# Minibinder design against a Pseudomonadota acetyltransferase

The target is an acetyltransferase (ribosomal protein N-acetylase) from Pseudomonadota.

Target sequence: MLIETTDAHFAALIAGGAPEGLTVAEGGVETPEMLEMLRDLSATVGEEFAPNAWMIVEDGEVVGLCSLVRIPYVGDTVMIGYGVAESRRRRGIARRAVADLLDWARADYRVSVVTAETSIHNAPSQRVLEANGFTRSGERTDEEDGELFCWRVEV

Starting minibinder sequence: SEADERVDRLEERLRRAKRAPLADILALIFGFFFGFGFFEVADADERRELVSRVFAVYKEIKEERER

Here is the predicted structure of the unmutated complex.
Amino acid sequence: MLIETTDAHFAALIAGGAPEGLTVAEGGVETPEMLEMLRDLSATVGEEFAPNAWMIVEDGEVVGLCSLVRIPYVGDTVMIGYGVAESRRRRGIARRAVADLLDWARADYRVSVVTAETSIHNAPSQRVLEANGFTRSGERTDEEDGELFCWRVEV
Amino acid sequence: SEADERVDRLEERLRRAKRAPLADILALIFGFFFGFGFFEVADADERRELVSRVFAVYKEIKEERER
């Protein structure tokens, strides 16, 4: 299930601890450097759109994170990103987390479309998106990111 | 490696965009990490090293803007 990530939750995770009332997957969910950038992302997106960051929680354990990565200036589309702790992968967690995130999006009147981008080489992430009803909306080539599939689903 | 070359280009792009809004800089960083499939396919040690490199540039930009 998803629990909104507060600034205090980010601070606890960055410090190598656990958020109040929770445990954390063995090996942690991400490096402190990545967590600091995710905290900053949530703060900057939060100037215009909240909630925008969630912990993925299973059996009282933080096993991953989800974020809104982009909100467009016009319209009702959000772009998502997610990651599962290395020690907890291949258990269907990402698929369930994306399903829960879409349930949030369906309930939020501000959101009509959810998008994501994946490398053409990232079959696991492509399968997660397909299992959740995303369809490919296009492709693009980026000098930094390489060849990407663009995904969307109406909610 | 291909991942190293892509991070090199990202670092250069971030430095050229250092005066952009912080939200735009973070969008470039997370577009790279999520778009590349970094969380799912990178070797753990390689991922940590590449994240550290990107973070160093991000930190430099953030600190210069806060002066």
């Amino acid at each position: 299930m998803l629990i909104e990530t507060t600034d205090a939750h980010f601070a606890a995770l960055i410090a190598g601890g656990a958020p109040e009332g929770l445990t954390v997957a063995e090996g942690g969910v991400e490096t402190p450097e990545m967590l600091e950038m995710l905290r900053d992302l949530s703060a900057t997106v939060g100037e215009e759109f909240a909630p925008n960051a969630w912990m993925i929680v299973e059996d009282g354990e933080v096993v991953g994170l989800c974020s809104l990565v982009r909100i467009p200036y016009v319209g009702d589309t959000v772009m998502i990103g997610y990651g599962v702790a290395e020690s907890r992968r291949r258990r269907g967690i990402a698929r369930r987390a994306v399903a829960d995130l879409l349930d949030w999006a369906r309930a939020d009147y501000r959101v009509s479309v959810v998008t994501a981008e994946t490398s053409i080489h990232n079959a696991p992430s492509q399968r997660v998106l397909e299992a959740n009803g995303f369809t490919r909306s296009g492709e693009r080539t980026d000098e930094e990111d390489g060849e990407l599939f663009c995904w969307r689903v109406e909610v | 490696s291909e991942a190293d070359e892509r991070v090199d280009r990202l670092e250069e792009r971030l430095r050229r965009a250092k005066r952009a809004p912080l939200a735009d800089i973070l969008a470039l960083i997370f577009g790279f990490f999520f778009g590349f499939g970094f969380f799912e396919v990178a070797d753990a040690d390689e991922r940590r090293e590449l994240v550290s490199r990107v973070f160093a540039v991000y930190k430099e930009i953030k600190e210069e803007r806060e002066r």

All structures and binding outcomes here are computed predictions, with no affinity measurements behind them.

## Round 1: Phe34Tyr/Phe36Ser

Phe34Tyr/Phe36Ser leaves predicted binding about the same as for the starting design, which remains the current lead. Binder Phe34 lies against target Val69, Gly81 and Tyr82, whereas the tyrosine rests on target Met34. Binder loop position 36 only grazes the target with either side chain. Binder Arg47 switches its salt bridge from target Glu86 to Glu30, and the first helix loses hydrogen bonds to the target backbone, with little apparent net cost.

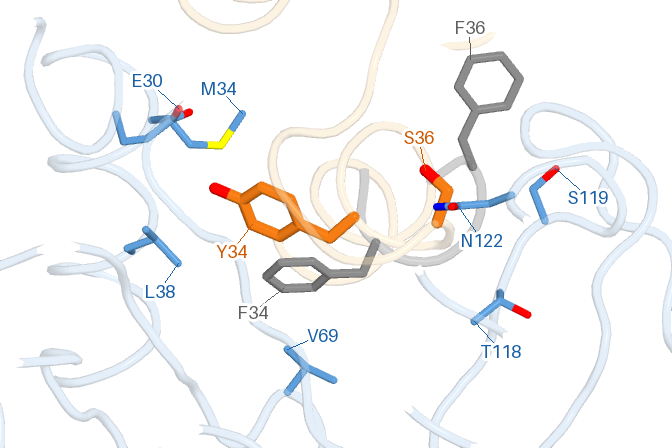
Phe34Tyr/Phe36Ser, with old side chains in gray, new ones in orange, and target residues including Met34, Val69 and Ser119 in blue. These views use one predicted model apiece and draw its polar contacts as dashes; the text counts only contacts that most of the models share.

## Round 2: Leu10Ile/Phe55Leu

Leu10Ile/Phe55Leu is a much poorer predicted binder and is dropped. In the binder's third helix, Phe55 covers target Glu33, Glu36 and Met37; the smaller leucine touches Met34 but misses Glu36. Binder Phe30 also loses target Met34 and Met37, while Ile10 in the first helix gains closer contact with target Glu144. Poorer coverage of the target helix may explain the decline, though neither swap is tested alone.

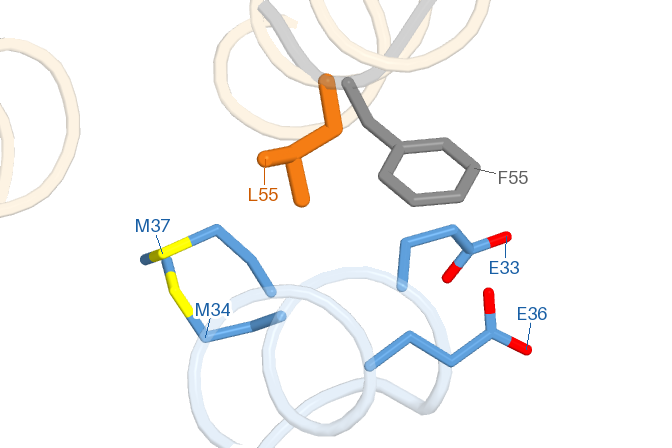
Phe55Leu beside target Glu33, Met34, Glu36 and Met37.

## Round 3: Ile29Leu/Glu40Asp

With Ile29Leu/Glu40Asp, the design is a far poorer predicted binder, so the current lead stays. Ile29, in the binder's second helix, sits against target Met37, which the differently branched leucine scarcely reaches. Shortening binder Glu40 removes already faint loop contacts. Other links go too, including that between binder Arg48 and target Thr31. Both swaps are chemically conservative, yet together they seem to disturb how the binder seats.

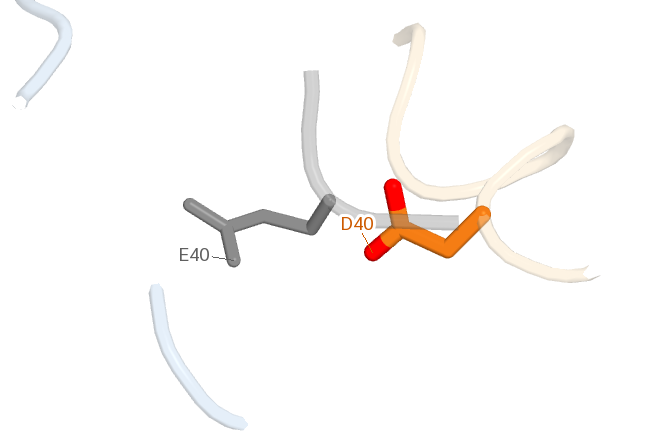
Glu40Asp, with the old binder overlaid on the new pose and no target residue near enough to draw.

## Round 4: Phe33His/Val51Gly

Phe33His/Val51Gly gives a poorer predicted binder and is not kept. His33 in the binder's second helix retains the phenylalanine's contact with target Met34 and adds a hydrogen bond to Glu30. In the third helix, glycine gives up the contact that binder Val51 makes with that same methionine. Lost nonpolar cover and glycine's low helix propensity could outweigh the new bond.

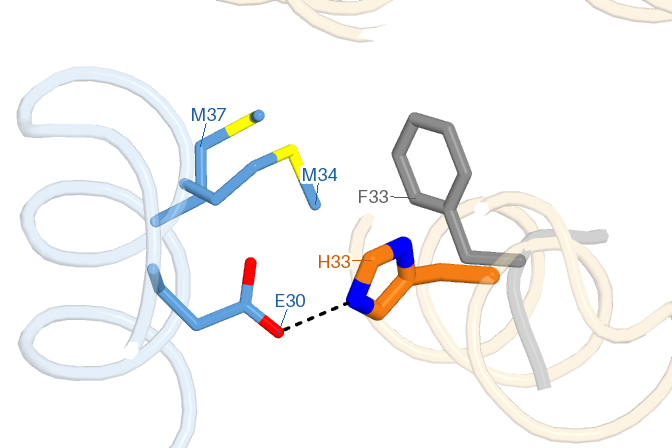
Phe33His near target Glu30, Met34 and Met37.

## Round 5: Arg48Ser/Val51His

The Arg48Ser/Val51His variant is a poorer predicted binder, leaving the starting design in place. Serine gives up most of binder Arg48's contact with target Thr31, although His51 hydrogen-bonds to that threonine and still touches target Met34. Farther away, binder Arg6 and Arg9 lose hydrogen bonds to the target backbone, and Phe34 loses target Val69. The bulkier, more polar histidine may fit locally at the expense of contacts elsewhere.

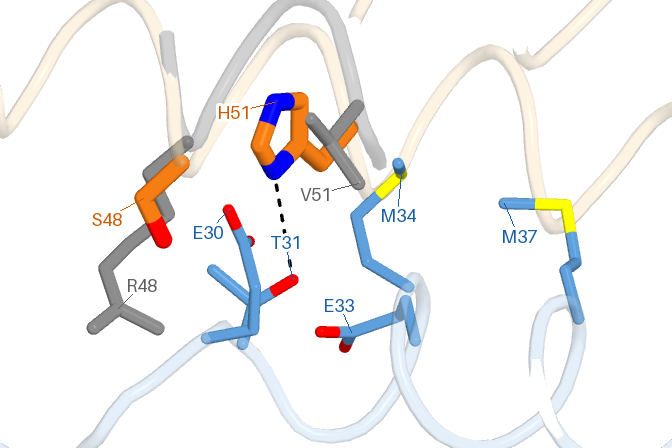
Arg48Ser/Val51His with target Thr31, Glu33 and Met34 among the nearby residues.

## Round 6: Phe34Trp/Phe36Tyr

Phe34Trp/Phe36Tyr is a better predicted binder and becomes the current lead. Binder Trp34 keeps target Gly81 and Tyr82, trades Val69 for Met34, Leu38 and Leu65, and hydrogen-bonds to Glu30. An indole seems well suited here, offering a broad nonpolar face and an NH donor for the carboxylate. In the binder loop, Tyr36 settles against target Ser119, which the phenylalanine only brushes. Either swap, or both, could supply the gain.

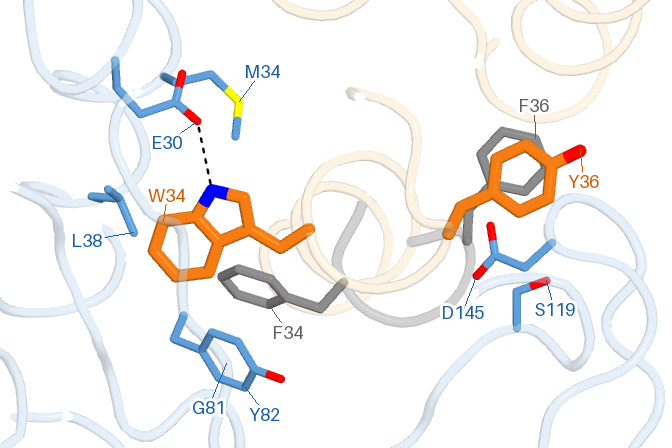
Phe34Trp/Phe36Tyr among target Glu30, Met34, Leu38, Gly81, Tyr82 and Ser119.

## Round 7: Gly31Asn/Val51Ile

Predicted binding is essentially unchanged by Gly31Asn/Val51Ile, and the round 6 design stays. In the binder's second helix, Gly31 is marginally in touch with target Asp145, and asparagine makes similarly slight contact with Val69, Arg70 and Glu117. Binder Ile51 covers target Met34 as valine does, suggesting room for a slightly larger aliphatic group.

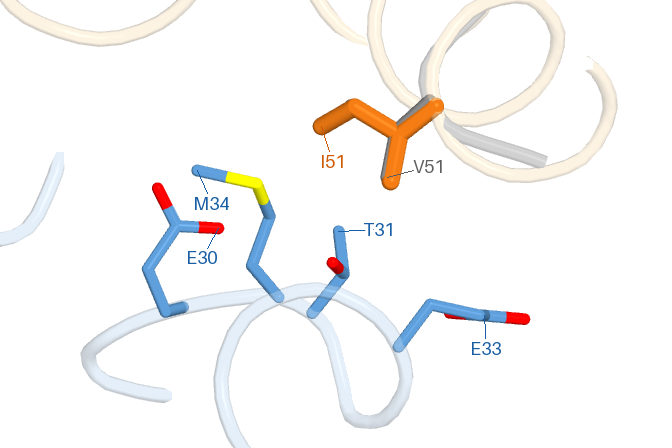
Val51Ile next to target Glu30, Thr31, Glu33 and Met34.

## Round 8: Leu26Gln/Phe32His

Leu26Gln/Phe32His makes a much poorer predicted binder and is discarded. Leu26, in the binder's second helix, lies across target Met37, Asp40 and Leu41. Glutamine gains a hydrogen bond to target Thr44 but leaves Met37. Binder His32 keeps the phenylalanine's contacts and adds hydrogen bonds to target Asp142 and Glu144, while binder Trp34 loses its bond to target Glu30. The added polar contacts apparently cannot repay these losses, perhaps because burying polar groups costs them their bonds to water.

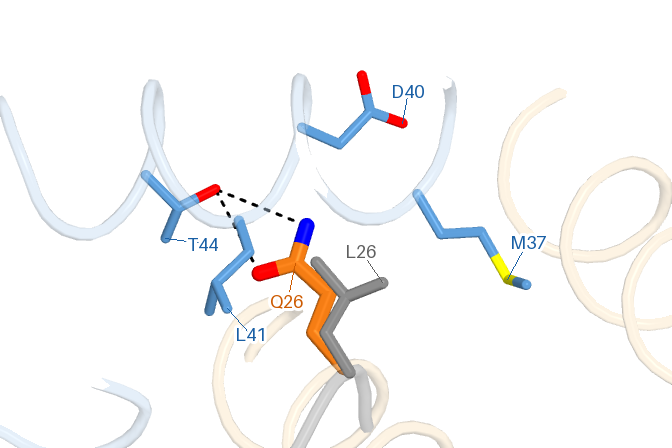
Leu26Gln facing target Met37, Asp40, Leu41 and Thr44.

## Round 9: Glu40Met/Phe55Leu

After Glu40Met/Phe55Leu, the design is a far poorer predicted binder, and neither swap is kept. Binder Glu40 rests on target Pro124 in the current lead, but methionine finds no lasting partner. Binder Leu55 again misses target Glu36. New salt bridges from binder Arg48 and Lys59 to target Glu33 and Glu36 do not rescue it. The resemblance to round 2 casts suspicion on the leucine, though the loop swap may also contribute.

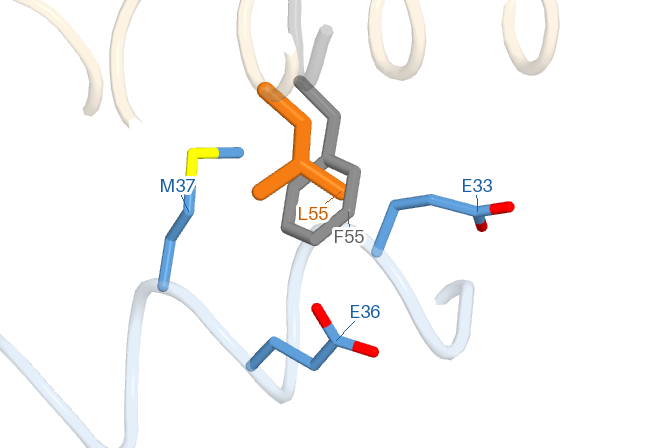
Phe55Leu alongside target Glu33, Glu36 and Met37.

## Round 10: Leu26Arg/Ser52Asn

Leu26Arg/Ser52Asn is a much poorer predicted binder than the current lead and is set aside. The complex cannot be modelled reliably, so there are no new contacts to interpret. Before the swaps, binder Ser52 only skims target Glu33, while Leu26 covers target Met37, Asp40 and Leu41. Placing a charge on this largely nonpolar patch is a plausible problem, despite the nearby aspartate.

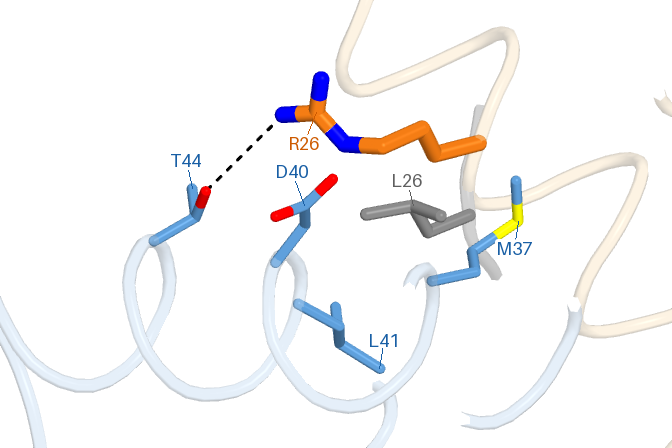
Leu26Arg with target Met37, Asp40, Leu41 and Thr44.

## Round 11: Phe30Ile/Gly31Ile

Phe30Ile/Gly31Ile yields a better predicted binder, which takes over as the current lead. In the binder's second helix, Phe30 touches target Met34, Met37, Leu38 and Leu41, whereas isoleucine keeps only Met34 and Leu38. Binder Ile31 reaches target Val69, which glycine does not, and binder Arg9 settles against target Glu143 and Glu144. A compact residue at position 30 may fit more easily, and replacing glycine may steady the helix, but the two effects are not separated.

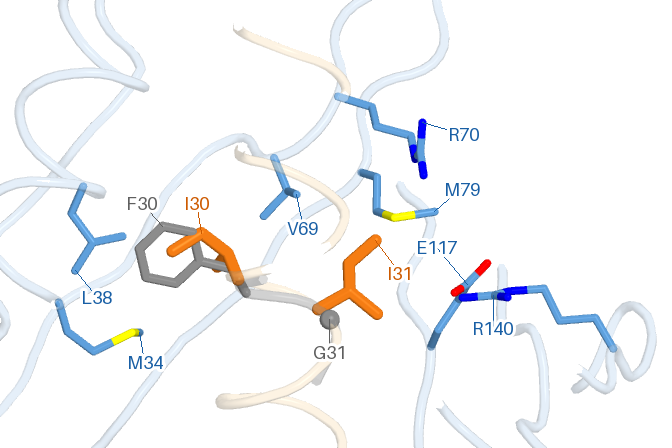
Phe30Ile/Gly31Ile near target Met34, Leu38, Val69 and Arg70.

## Round 12: Ala27Val/Arg47Trp

The Ala27Val/Arg47Trp design is a poorer predicted binder, so the round 11 design holds. Binder Arg47, in the third helix, forms a salt bridge with target Glu30; tryptophan offers a hydrogen bond but no complementary charge. Binder Ala27 fits against target Arg70, whereas valine makes only glancing contacts, and binder Ile31 loses target Val69. Either lost charge pairing or a looser fit could be responsible.

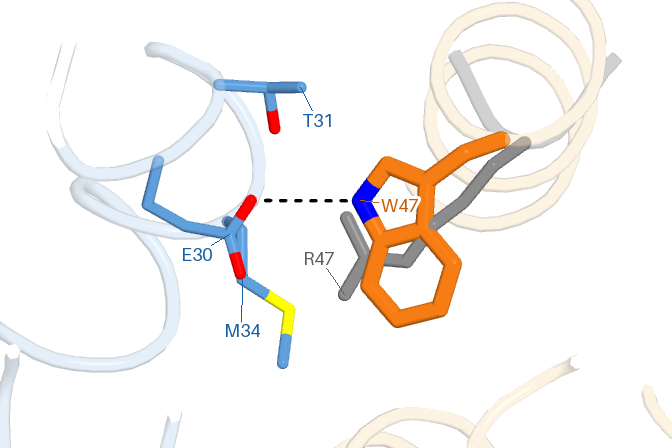
Arg47Trp beside target Glu30, Thr31 and Met34.

## Round 13: Gly35Ser/Phe55His

Gly35Ser/Phe55His is about as good a predicted binder as the current lead, which is retained. Serine loses the backbone hydrogen bond between binder Gly35 and target Ser119 without an evident net penalty. Binder His55 stays against target Glu33 and Met37 and hydrogen-bonds to Glu36. Unlike leucine, histidine preserves both a flat ring and the link to Glu36, which may be why it is tolerated.

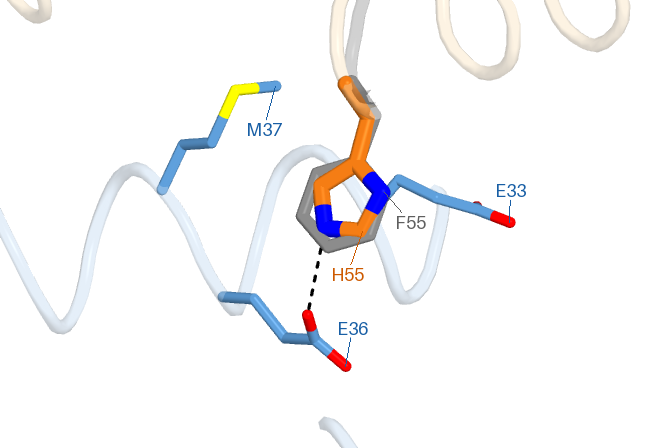
Phe55His against target Glu33, Glu36 and Met37.

## Round 14: Ala27Gly/Ile31Asn

Ala27Gly/Ile31Asn makes little difference to predicted binding and is not carried forward. Glycine removes binder Ala27's contact with target Arg70, while Asn31 still meets target Val69. Binder Leu10 and Phe32 lose target Glu144, but binder Arg16 gains a salt bridge to it, and Ile30 extends to target Val69. These exchanges may roughly cancel.

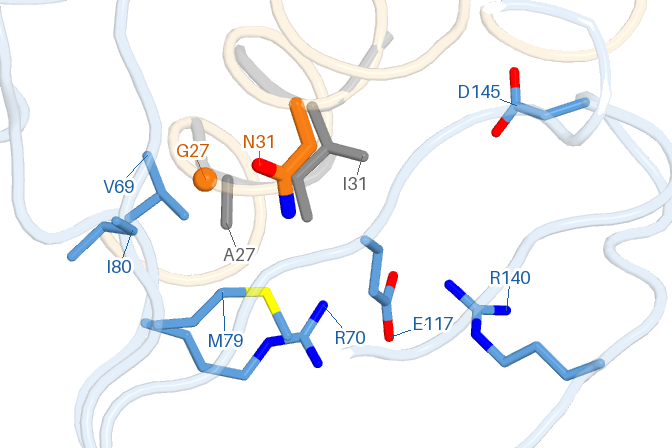
Ala27Gly/Ile31Asn near target Val69, Arg70, Met79 and Glu117.

## Round 15: Asp24Glu/Ile31Asn

With Asp24Glu/Ile31Asn, predicted binding stays level and the current lead stands. Asp24 in the binder's second helix hardly reaches target Arg70, and glutamate has no persistent contact. Binder Asn31 this time only brushes target Val69 and Met79, while Phe32 picks up target Asp145. Together with round 14, this suggests that a nonpolar side chain at binder position 31 is not essential.

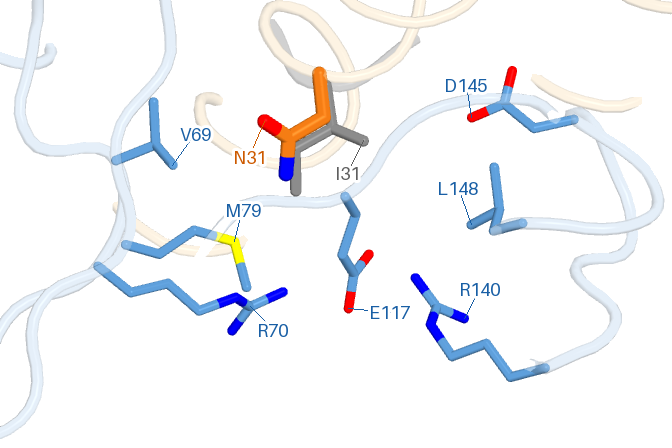
Ile31Asn with surrounding target residues including Val69, Met79 and Asp145.

## Round 16: Leu26Ile/Phe55Leu

Leu26Ile/Phe55Leu produces a far poorer predicted binder and is dropped. Binder Ile26 retains target Met37, Asp40 and Leu41, but Leu55 once more lacks the phenylalanine's contact with target Glu36. Binder Ile30 also shifts from target Met34 to Val69. Phe55Leu has now accompanied a large decline with three different partner swaps, making it the likely liability, although it is not isolated.

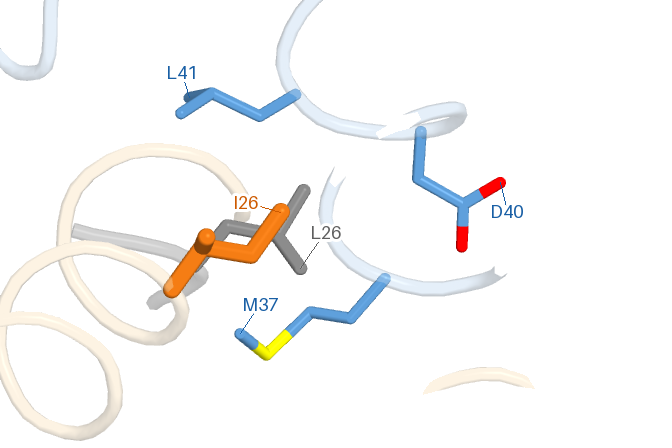
Leu26Ile opposite target Met37, Asp40 and Leu41.

## Round 17: Arg48Lys/Val51Ile

Arg48Lys/Val51Ile is neither a better nor a poorer predicted binder, and the current lead is unchanged. Binder Lys48 lies against target Thr31 as arginine does, and Ile51 preserves valine's contact with target Met34. In contrast to round 5, both positions keep their chemical character, which probably explains the tolerance.

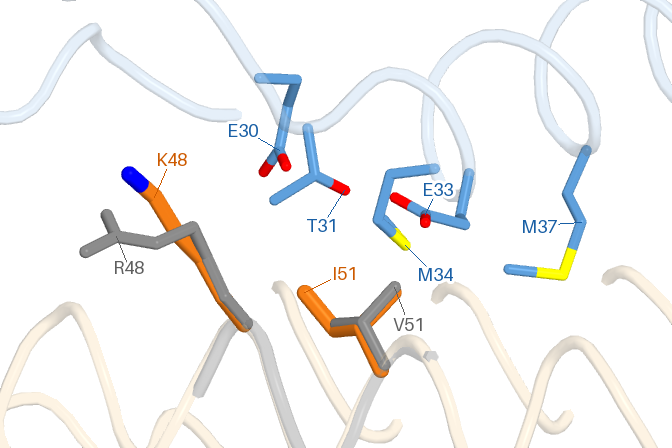
Arg48Lys/Val51Ile beside target Thr31, Glu33 and Met34.

## Round 18: Ile30Val/Phe55His

Ile30Val/Phe55His gives a comparable predicted binder and does not displace the current lead. Binder Val30 reaches target Met34 and Leu38 just as isoleucine does, so a small branched side chain appears sufficient. Binder His55 again keeps target Glu33 and Met37 and hydrogen-bonds to Glu36, in agreement with round 13.

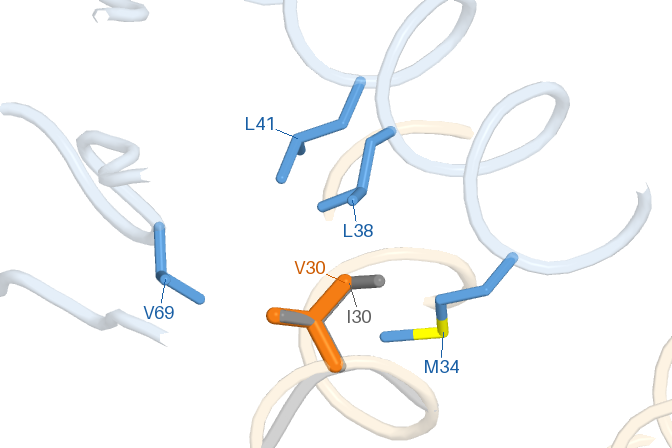
Ile30Val among target Met34, Leu38, Leu41 and Val69.

## Final design

The best design overall comes from round 11 and carries Phe30Ile/Gly31Ile/Phe34Trp/Phe36Tyr. It is a much better predicted binder than the start, and its interface is modelled with confidence.

Final sequence: SEADERVDRLEERLRRAKRAPLADILALIIIFFWGYGFFEVADADERRELVSRVFAVYKEIKEERER

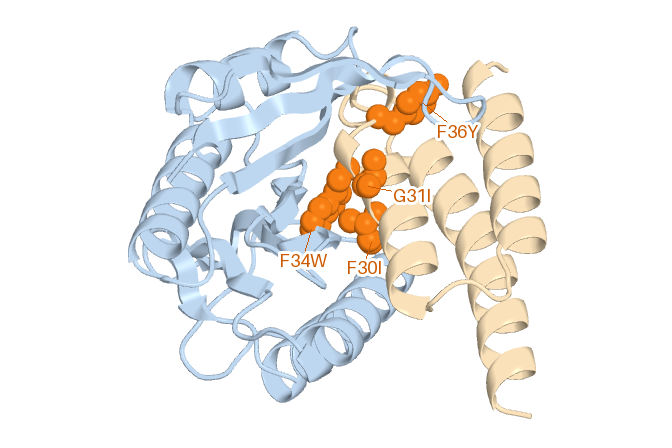
The whole final complex, with the target in pale blue, the binder in pale orange, and side chains that differ from the start as orange spheres.

## What this target wants from a binder

The predictions favor nonpolar cover over target Met34, Met37, Leu38 and Leu41, supplied by binder Leu26, Ile29, Ile30, Phe33, Trp34, Val51 and Phe55. Tryptophan at binder position 34, introduced together with Tyr36, also reaches target Leu65 and Tyr82 and bonds to Glu30. Isoleucine or valine suits binder positions 30 and 51, while position 55 appears to need a ring that reaches target Glu36, either phenylalanine or histidine. Binder position 31 accepts isoleucine or asparagine.

Around this core, the favored design meets acidic target residues with basic ones: binder Arg13 pairs with target Asp142 and Glu144, binder Arg47 with target Glu30, and binder Lys62 with target Asp40. Of these binder positions, only 47 is varied. Arginine or lysine serves at binder position 48, against target Thr31.

The predictions argue most consistently against leucine at binder position 55 and polar or charged residues at 26. Glycine or histidine at 51, tryptophan at 47, leucine at 29 and replacements for Glu40 also appear in poorer predicted binders. Because the swaps come in pairs, these single-position preferences remain inferences. New hydrogen bonds alone are no assurance of better predicted binding, especially when nonpolar cover is lost.